# Editing a minibinder against a bacterial UBP-type domain-containing protein

The target was a bacterial UBP-type domain-containing protein.

Target sequence: MTATVDPHLMYVRNVLPRTPQGCEECLVGGSSWPHLRLCPRCGHVGCCDSSPMRHASRHAHAVGDPIVESYEPGENWRWCYVDQAFA

Starting minibinder: QRRRNIRKLMKAMKKVFEKYKDADASEDQKFTDELGDLLREYLGIPANSRDEPFLAMRKAYRKSRAAFERKLEQFAEFLEANQ

Predicted structure:
Amino acid sequence: MTATVDPHLMYVRNVLPRTPQGCEECLVGGSSWPHLRLCPRCGHVGCCDSSPMRHASRHAHAVGDPIVESYEPGENWRWCYVDQAFA
Amino acid sequence: QRRRNIRKLMKAMKKVFEKYKDADASEDQKFTDELGDLLREYLGIPANSRDEPFLAMRKAYRKSRAAFERKLEQFAEFLEANQ
């Protein structure tokens, strides 16, 4: 039994990335992304918090989807923007 | 070996947090890239993008020594458990 599990994991689902080639908003607006994040609830692909626009965290706050997964090759971690902790 | 390398990594990371403690957002990618390079060097982890954890740890570093040490230990435990 896991002692502590981030309650926001209740929002995670198995979804396909909406824009597999990059950050959805950056592709439209012309900005850049060092790294990509996937919303596991809805499939949004956004740029990470070290990017100029931080679209992934902006999406999370705007739609109430607090969990993000890394969308980088070889990475399998999740982050909770609300708790500022791994999920 | 891995636990020793994690301890060496934590020590090296503290120097990077001190180097960037007063940096503004324009330095965020450089800051996170330096930390990612340390993970590759000490643990052999391929290119990785722990931007959000690293930025959260720097925020704790700016807040207090106790907050930072707690975040740092949690990160070390995550690395030990998850590769």
């Amino acid at each position: 039994m896991t002692a502590t599990v981030d309650p926001h994991l209740m929002y995670v689902r198995n979804v396909l990335p909406r824009t597999p080639q990059g950050c959805e908003e950056c592709l439209v607006g012309g900005s850049s992304w060092p790294h990509l994040r996937l919303c596991p609830r809805c499939g949004h692909v956004g740029c990470c918090d070290s990017s100029p626009m931080r679209h992934a965290s902006r999406h999370a706050h705007a739609v109430g989807d607090p969990i993000v997964e890394s969308y980088e090759p070889g990475e399998n971690w999740r982050w909770c923007y609300v708790d500022q902790a791994f999920a | 070996q891995r636990r020793r390398n994690i301890r060496k990594l934590m020590k090296a990371m503290k120097k990077v947090f001190e180097k960037y403690k007063d940096a503004d957002a324009s330095e965020d990618q450089k800051f996170t890239d330096e930390l990612g390079d340390l993970l590759r060097e000490y643990l052999g982890i391929p290119a990785n993008s722990r931007d959000e954890p690293f930025l959260a740890m720097r925020k704790a570093y700016r807040k207090s020594r106790a907050a930072f040490e707690r975040k740092l230990e949690q990160f070390a435990e995550f690395l030990e458990a998850n590769q």

Every structure and every effect on binding described here came from computation, not from an experiment.

## Trial 1: Pro53Gln

With Pro53Gln, the binder was predicted to grip the target worse. Pro53, in the binder's third helix, had rested against the target's Trp77, Trp79 and Phe86, and glutamine reached only Trp79 and Phe86. The binder's Arg50 also lost its salt bridge to target Glu75 and its contact with Trp77, while binder Phe75 left Phe86. Looser packing across this aromatic patch may explain the setback, and the edit was dropped.

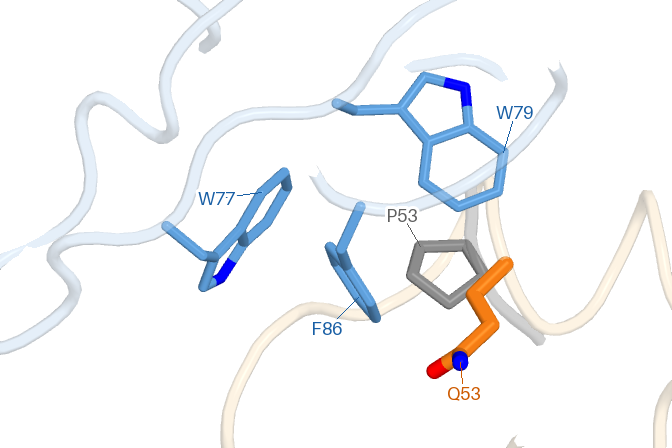
Pro53Gln beside target Trp77, Trp79 and Phe86, with the old side chain in gray, the new one in orange and target residues in blue. Only one of the repeated predictions is pictured each time, with dashes for its possible hydrogen bonds; the text goes by what most predictions agree on, which may be fewer bonds.

## Trial 2: Lys59Arg

The binder was altered by Lys59Arg, and its predicted grip tightened. Lys59, farther along the third helix, had made no lasting contact, whereas arginine hydrogen-bonded to the target's Gln84. Arginine keeps the positive charge but offers a broader set of hydrogen-bond donors, which probably helped. The salt bridge from binder Arg50 to target Glu75 disappeared here too, so it seemed dispensable. This variant became the parent sequence, the basis for further edits.

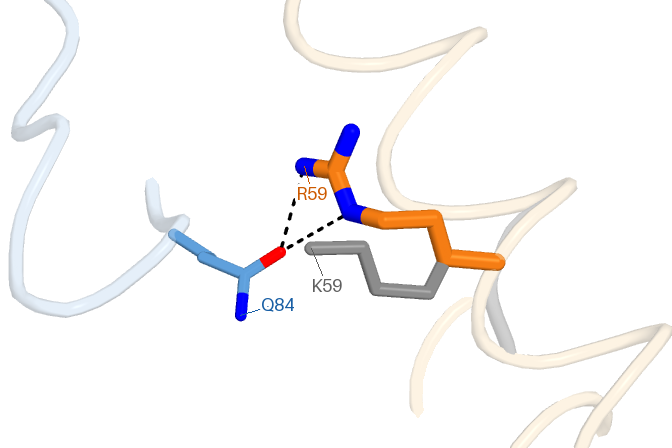
Lys59Arg with the target's Gln84.

## Trial 3: Gln29Glu

The Gln29Glu variant was expected to bind worse. Both side chains, on the binder's second helix, lay against the target's Pro34, so the contacts did not explain the difference. An added negative charge may have been unwelcome at this partly nonpolar contact. Gln29 stayed.

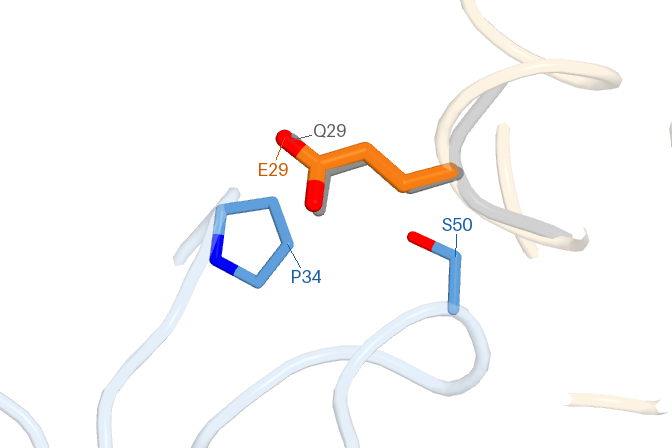
Gln29Glu with target Pro34 and Ser50.

## Trial 4: Arg50Asn

With Arg50Asn, the modelled grip was far worse. Arg50, in the loop before the binder's third helix, had lain against the target's Trp77. The variant could not be placed reliably on the target, so its contacts were unknown. Short, polar asparagine plausibly could not cover an indole ring as the long arginine had. The edit was discarded.

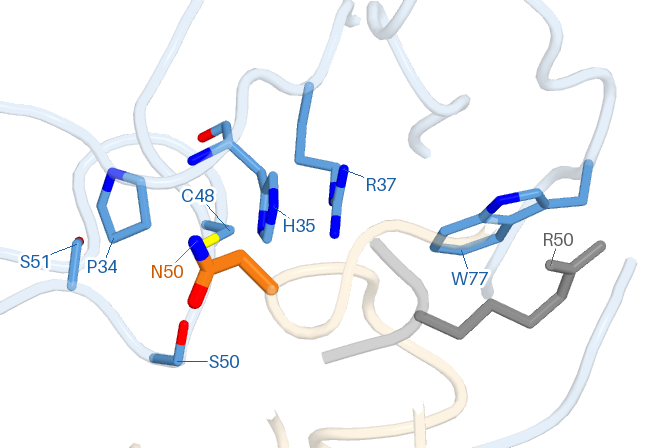
Arg50Asn, overlaid on the parent sequence's pose, with target Pro34, His35, Arg37, Cys48, Ser50, Ser51 and Trp77.

## Trial 5: Arg50Tyr

Arg50Tyr changed the same loop position and tightened the computed grip. Tyrosine kept the contact with target Trp77 and reached Phe86 as well. Taken with the asparagine result, this suggested that the site rewarded a large, flat surface against the target's rings and did not require a positive charge. Tyr50 joined Arg59 in the parent sequence.

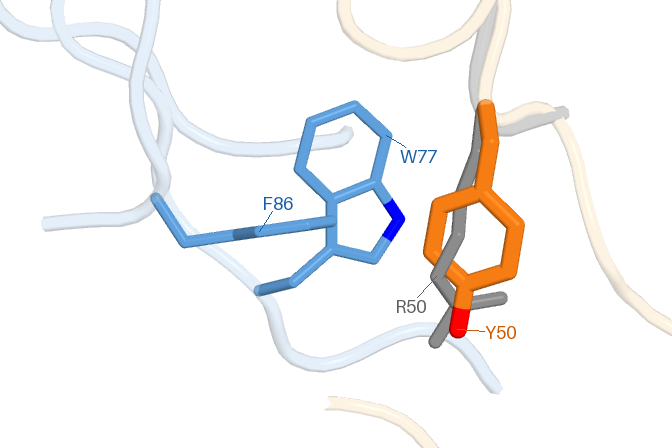
Arg50Tyr with target Trp77 and Phe86.

## Trial 6: Pro53Gln

The Pro53Gln variant of the updated parent sequence was predicted to bind about equally well. This time glutamine touched target Trp77, Trp79 and Phe86, just as proline did, whereas in trial 1 it had missed Trp77. The edit's cost evidently depended on its surroundings, perhaps because Tyr50 now steadied the binder on the aromatic patch. With nothing gained, Pro53 stayed.

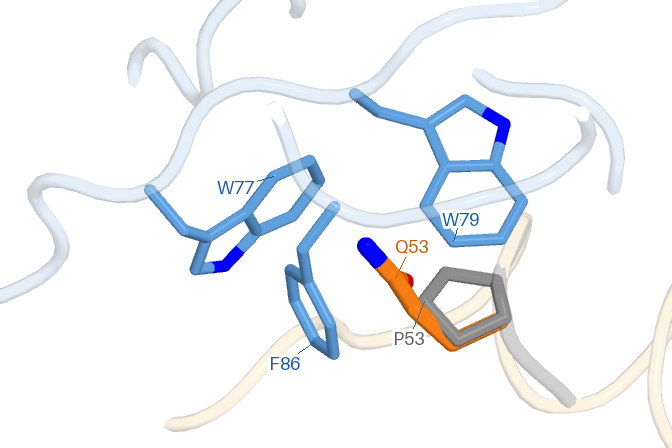
Pro53Gln with target Trp77, Trp79 and Phe86.

## Trial 7: Asp51Asn

With Asp51Asn, the binder gripped worse in the model. Asp51, at the start of the third helix, had formed a salt bridge with target Arg37, hydrogen-bonded to His35 and Ser50, and nestled against Cys48 and Ser50. Asparagine held on to Ser50 alone, and a new hydrogen bond from binder Gln29 to that serine did not compensate. Since aspartate and asparagine are nearly the same size, the negative charge was probably what mattered. Asp51 was retained.

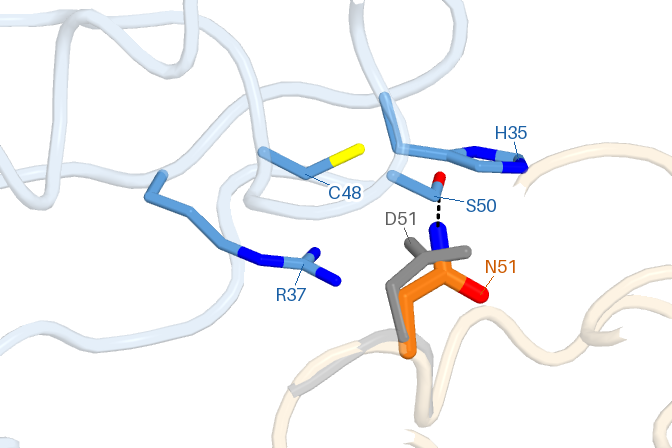
Asp51Asn with target His35, Arg37, Cys48 and Ser50.

## Trial 8: Lys8Leu and Pro53Gln

The binder received Lys8Leu and Pro53Gln together, and its predicted grip stayed about as it was. Position 8, in the first helix, had no persistent target contact as either residue. Gln53 again preserved the contacts with target Trp77, Trp79 and Phe86. Given trial 6, the leucine appeared to add little. Neither edit was kept.

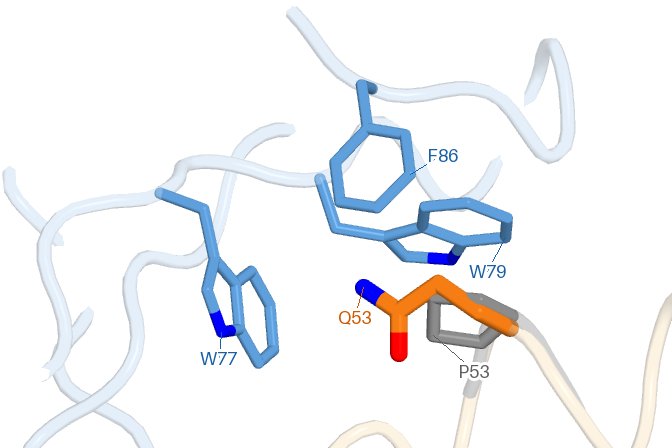
Pro53Gln with the target's Trp77, Trp79 and Phe86.

## Trial 9: Glu52Met and Arg59His

The variant with Glu52Met and Arg59His was computed to bind far worse. Glu52, in the binder's third helix, had lain against target Arg37, Asp49 and Trp79, forming a salt bridge with Arg37 and a hydrogen bond to the Asp49 backbone. Methionine spread farther, onto Val68, Trp77 and Tyr81, but made neither polar link.

Meanwhile, His59 lost the bond to target Gln84, and binder Asp51 gave up its hydrogen bond to His35 while gaining contacts with Asp49 and the Ser50 backbone. The blame could not be divided between the edits, but wider packing apparently did not replace the lost polar interactions. Both were dropped.

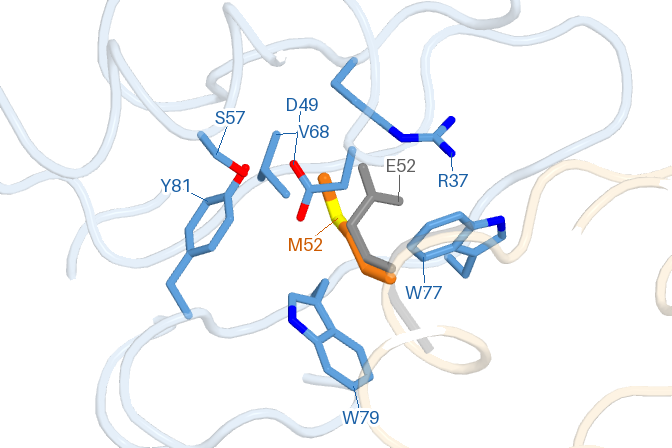
Glu52Met with target Arg37, Asp49, Ser57, Val68, Trp77, Trp79 and Tyr81.

## Trial 10: Lys71Tyr

With Lys71Tyr, the expected grip was about the same. Lys71, in the binder's fourth helix, had hydrogen-bonded to the backbone of target Gln84, and tyrosine did likewise. Neither the charge nor the ring seemed to offer an advantage, and the parent sequence was unchanged.

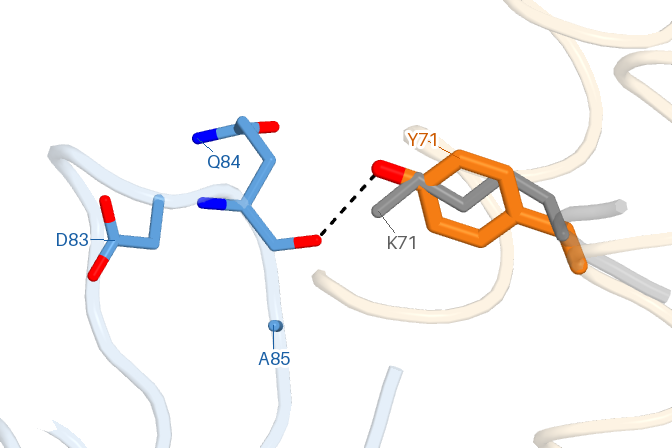
Lys71Tyr with target Asp83, Gln84 and Ala85.

## Trial 11: Lys71Leu and Phe78Glu

Lys71Leu and Phe78Glu altered the fourth helix, and the predicted grip loosened. Leucine, whose side chain cannot hydrogen-bond, only grazed target Gln84. Phe78 had packed against target Trp77 and Phe86, but glutamate kept only Phe86. Binder Leu55 also slipped off target Ser50. A carboxylate is a poor substitute for a phenyl ring among aromatics, although the trial did not separate that effect from the leucine's. Neither edit was carried forward.

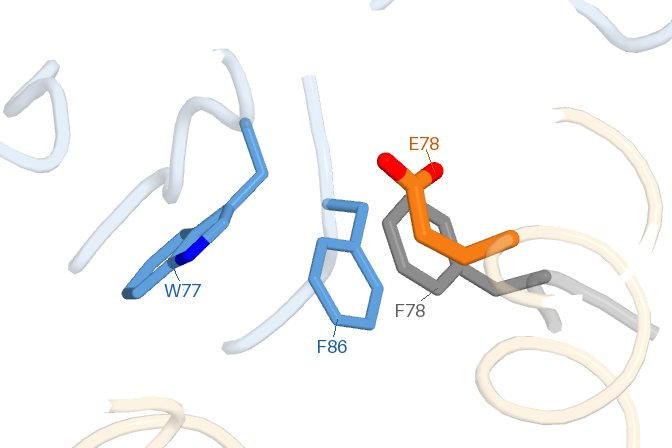
Phe78Glu with target Trp77 and Phe86.

## Trial 12: Thr32His

The Thr32His variant bound about equally well in the prediction. Thr32, in the second helix, had touched target Ser50, while histidine found no stable partner. The binder's Asp28 and Leu55 also left Ser50, and its Gln29 left Pro34. In exchange, binder Ser49 met target Glu72, and binder Asp51 packed against His35. The lost contacts may have been minor or offset by the new ones. Thr32 stayed.

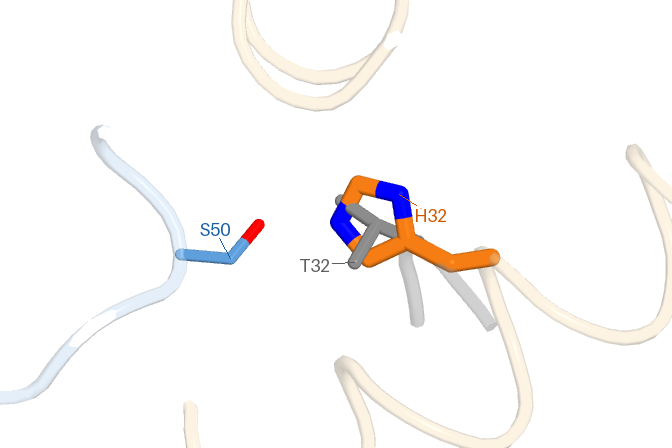
Thr32His with the target's Ser50.

## Trial 13: Lys71Ser

With Lys71Ser, the modelled grip was about the same. The short serine lost the hydrogen bond to the target's Gln84 backbone, and binder Leu55 left target Ser50. Neither contact therefore seemed important, which made Phe78Glu the likelier culprit in trial 11, though leucine was never tested alone. The serine was not adopted.

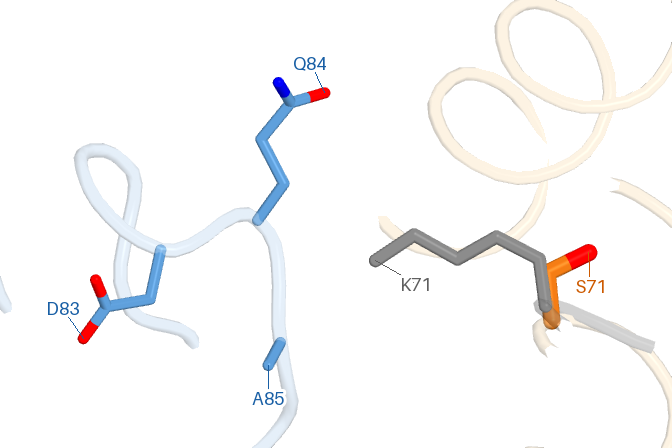
Lys71Ser with target Asp83, Gln84 and Ala85.

## Trial 14: Ser49Asn and Arg59Gln

The binder was altered by Ser49Asn and Arg59Gln, and its computed grip loosened. Ser49, in the binder's loop, had touched target His35 and hydrogen-bonded to Arg37 and Glu75 through both side chain and backbone. Asparagine bonded to His35 and Glu75 and touched Glu72, but lost the side-chain bond to Arg37 and the backbone bond to Glu75. Gln59 merely brushed target Gln84. Either the rearranged network or the missing Gln84 bond could have been responsible, and both edits were discarded.

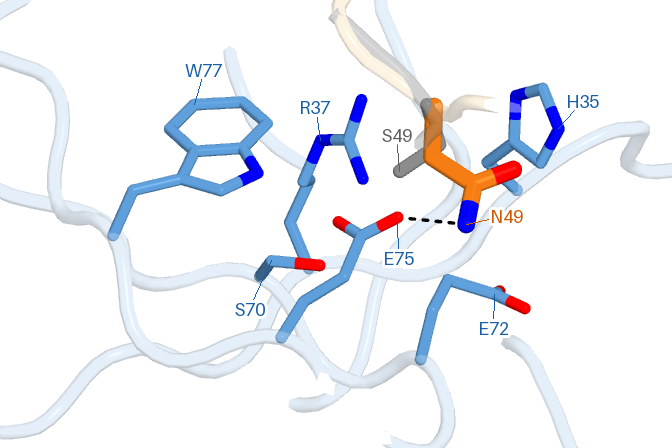
Ser49Asn with target His35, Arg37, Ser70, Glu72, Glu75 and Trp77.

## Trial 15: Glu52Gly

The Glu52Gly variant was predicted to bind far worse. Glycine lost the salt bridge to target Arg37, the hydrogen bond to the Asp49 backbone and the packing against Trp79, leaving only a faint touch on Asp49. It may also have destabilized the binder's helix. This single edit showed that Glu52 mattered in the model despite lying near the like-charged Asp49. Both glycine and methionine lacked its polar links, suggesting that these were central to its role. Glu52 stayed.

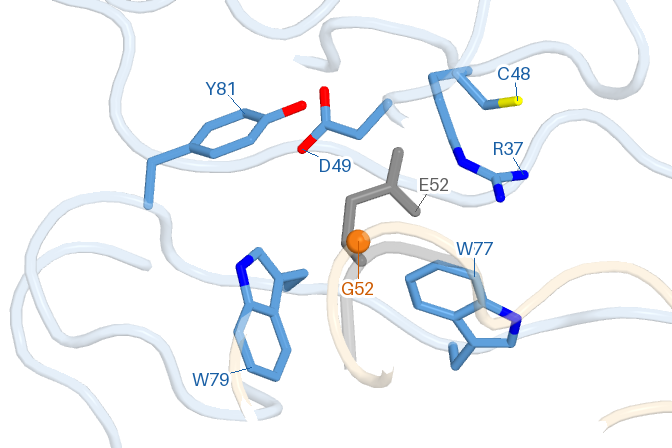
Glu52Gly with target Arg37, Cys48, Asp49, Trp77, Trp79 and Tyr81.

## Trial 16: Asp33Arg and Lys71Gln

With Asp33Arg and Lys71Gln, the binder was predicted to grip better. Position 33, in the second helix, had no lasting target contact before or after, and Gln71 kept the hydrogen bond to the target's Gln84 backbone. The gains appeared elsewhere: binder Gln29 packed against target Ser50 and bonded to its backbone, while binder Gln74 settled against Ala85. A small shift in fit may have helped, but neither edit could be credited alone. Both entered the parent sequence.

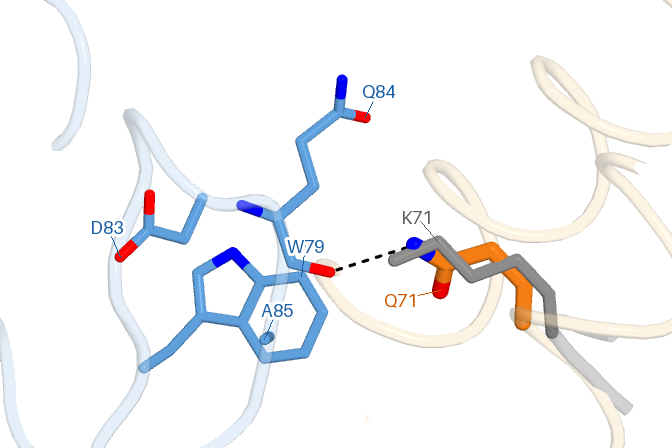
Lys71Gln with target Trp79, Asp83, Gln84 and Ala85.

## The resulting design

The best design carried Asp33Arg, Arg50Tyr, Lys59Arg and Lys71Gln. It was predicted to bind far better than the starting minibinder, with a confidently modelled interface.

Final sequence: QRRRNIRKLMKAMKKVFEKYKDADASEDQKFTRELGDLLREYLGIPANSYDEPFLAMRRAYRKSRAAFERQLEQFAEFLEANQ

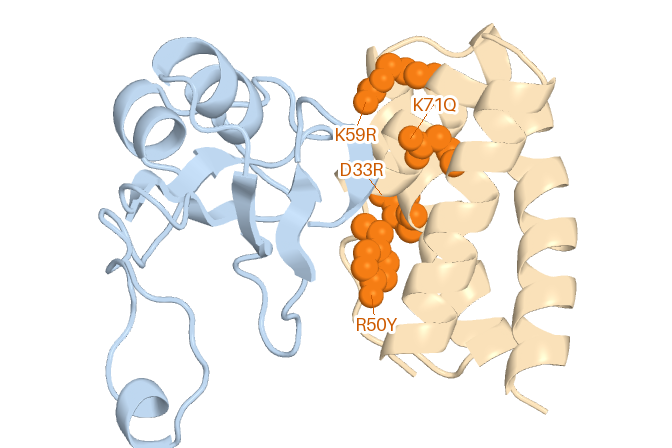
The whole final complex, with the target in pale blue, the binder in pale orange and side chains that differ from the start as orange spheres.

## What this target wants from a binder

The predictions favored a polar anchor around the target's Arg37. Binder Asp51 and Glu52 both formed salt bridges with it, and Ser49 added hydrogen bonds to Arg37 and Glu75. The results argued for keeping both acids, and offered no support for enlarging the serine.

Beside that anchor, the predictions favored covering the target's Trp77, Trp79 and Phe86 with rings: tyrosine at binder position 50, phenylalanine at 75 and 78, and proline at 53, where glutamine was tolerated only in the later parent sequence. Toward the edges, they preferred arginine at binder position 59 to reach target Gln84, and glutamine over glutamate at 29. Position 71 accepted varied polar side chains.

The changes to avoid, on these predictions, were removing the acids facing Arg37, putting a short polar residue at binder position 50 and, less certainly, placing a carboxylate at 78 against the aromatic patch.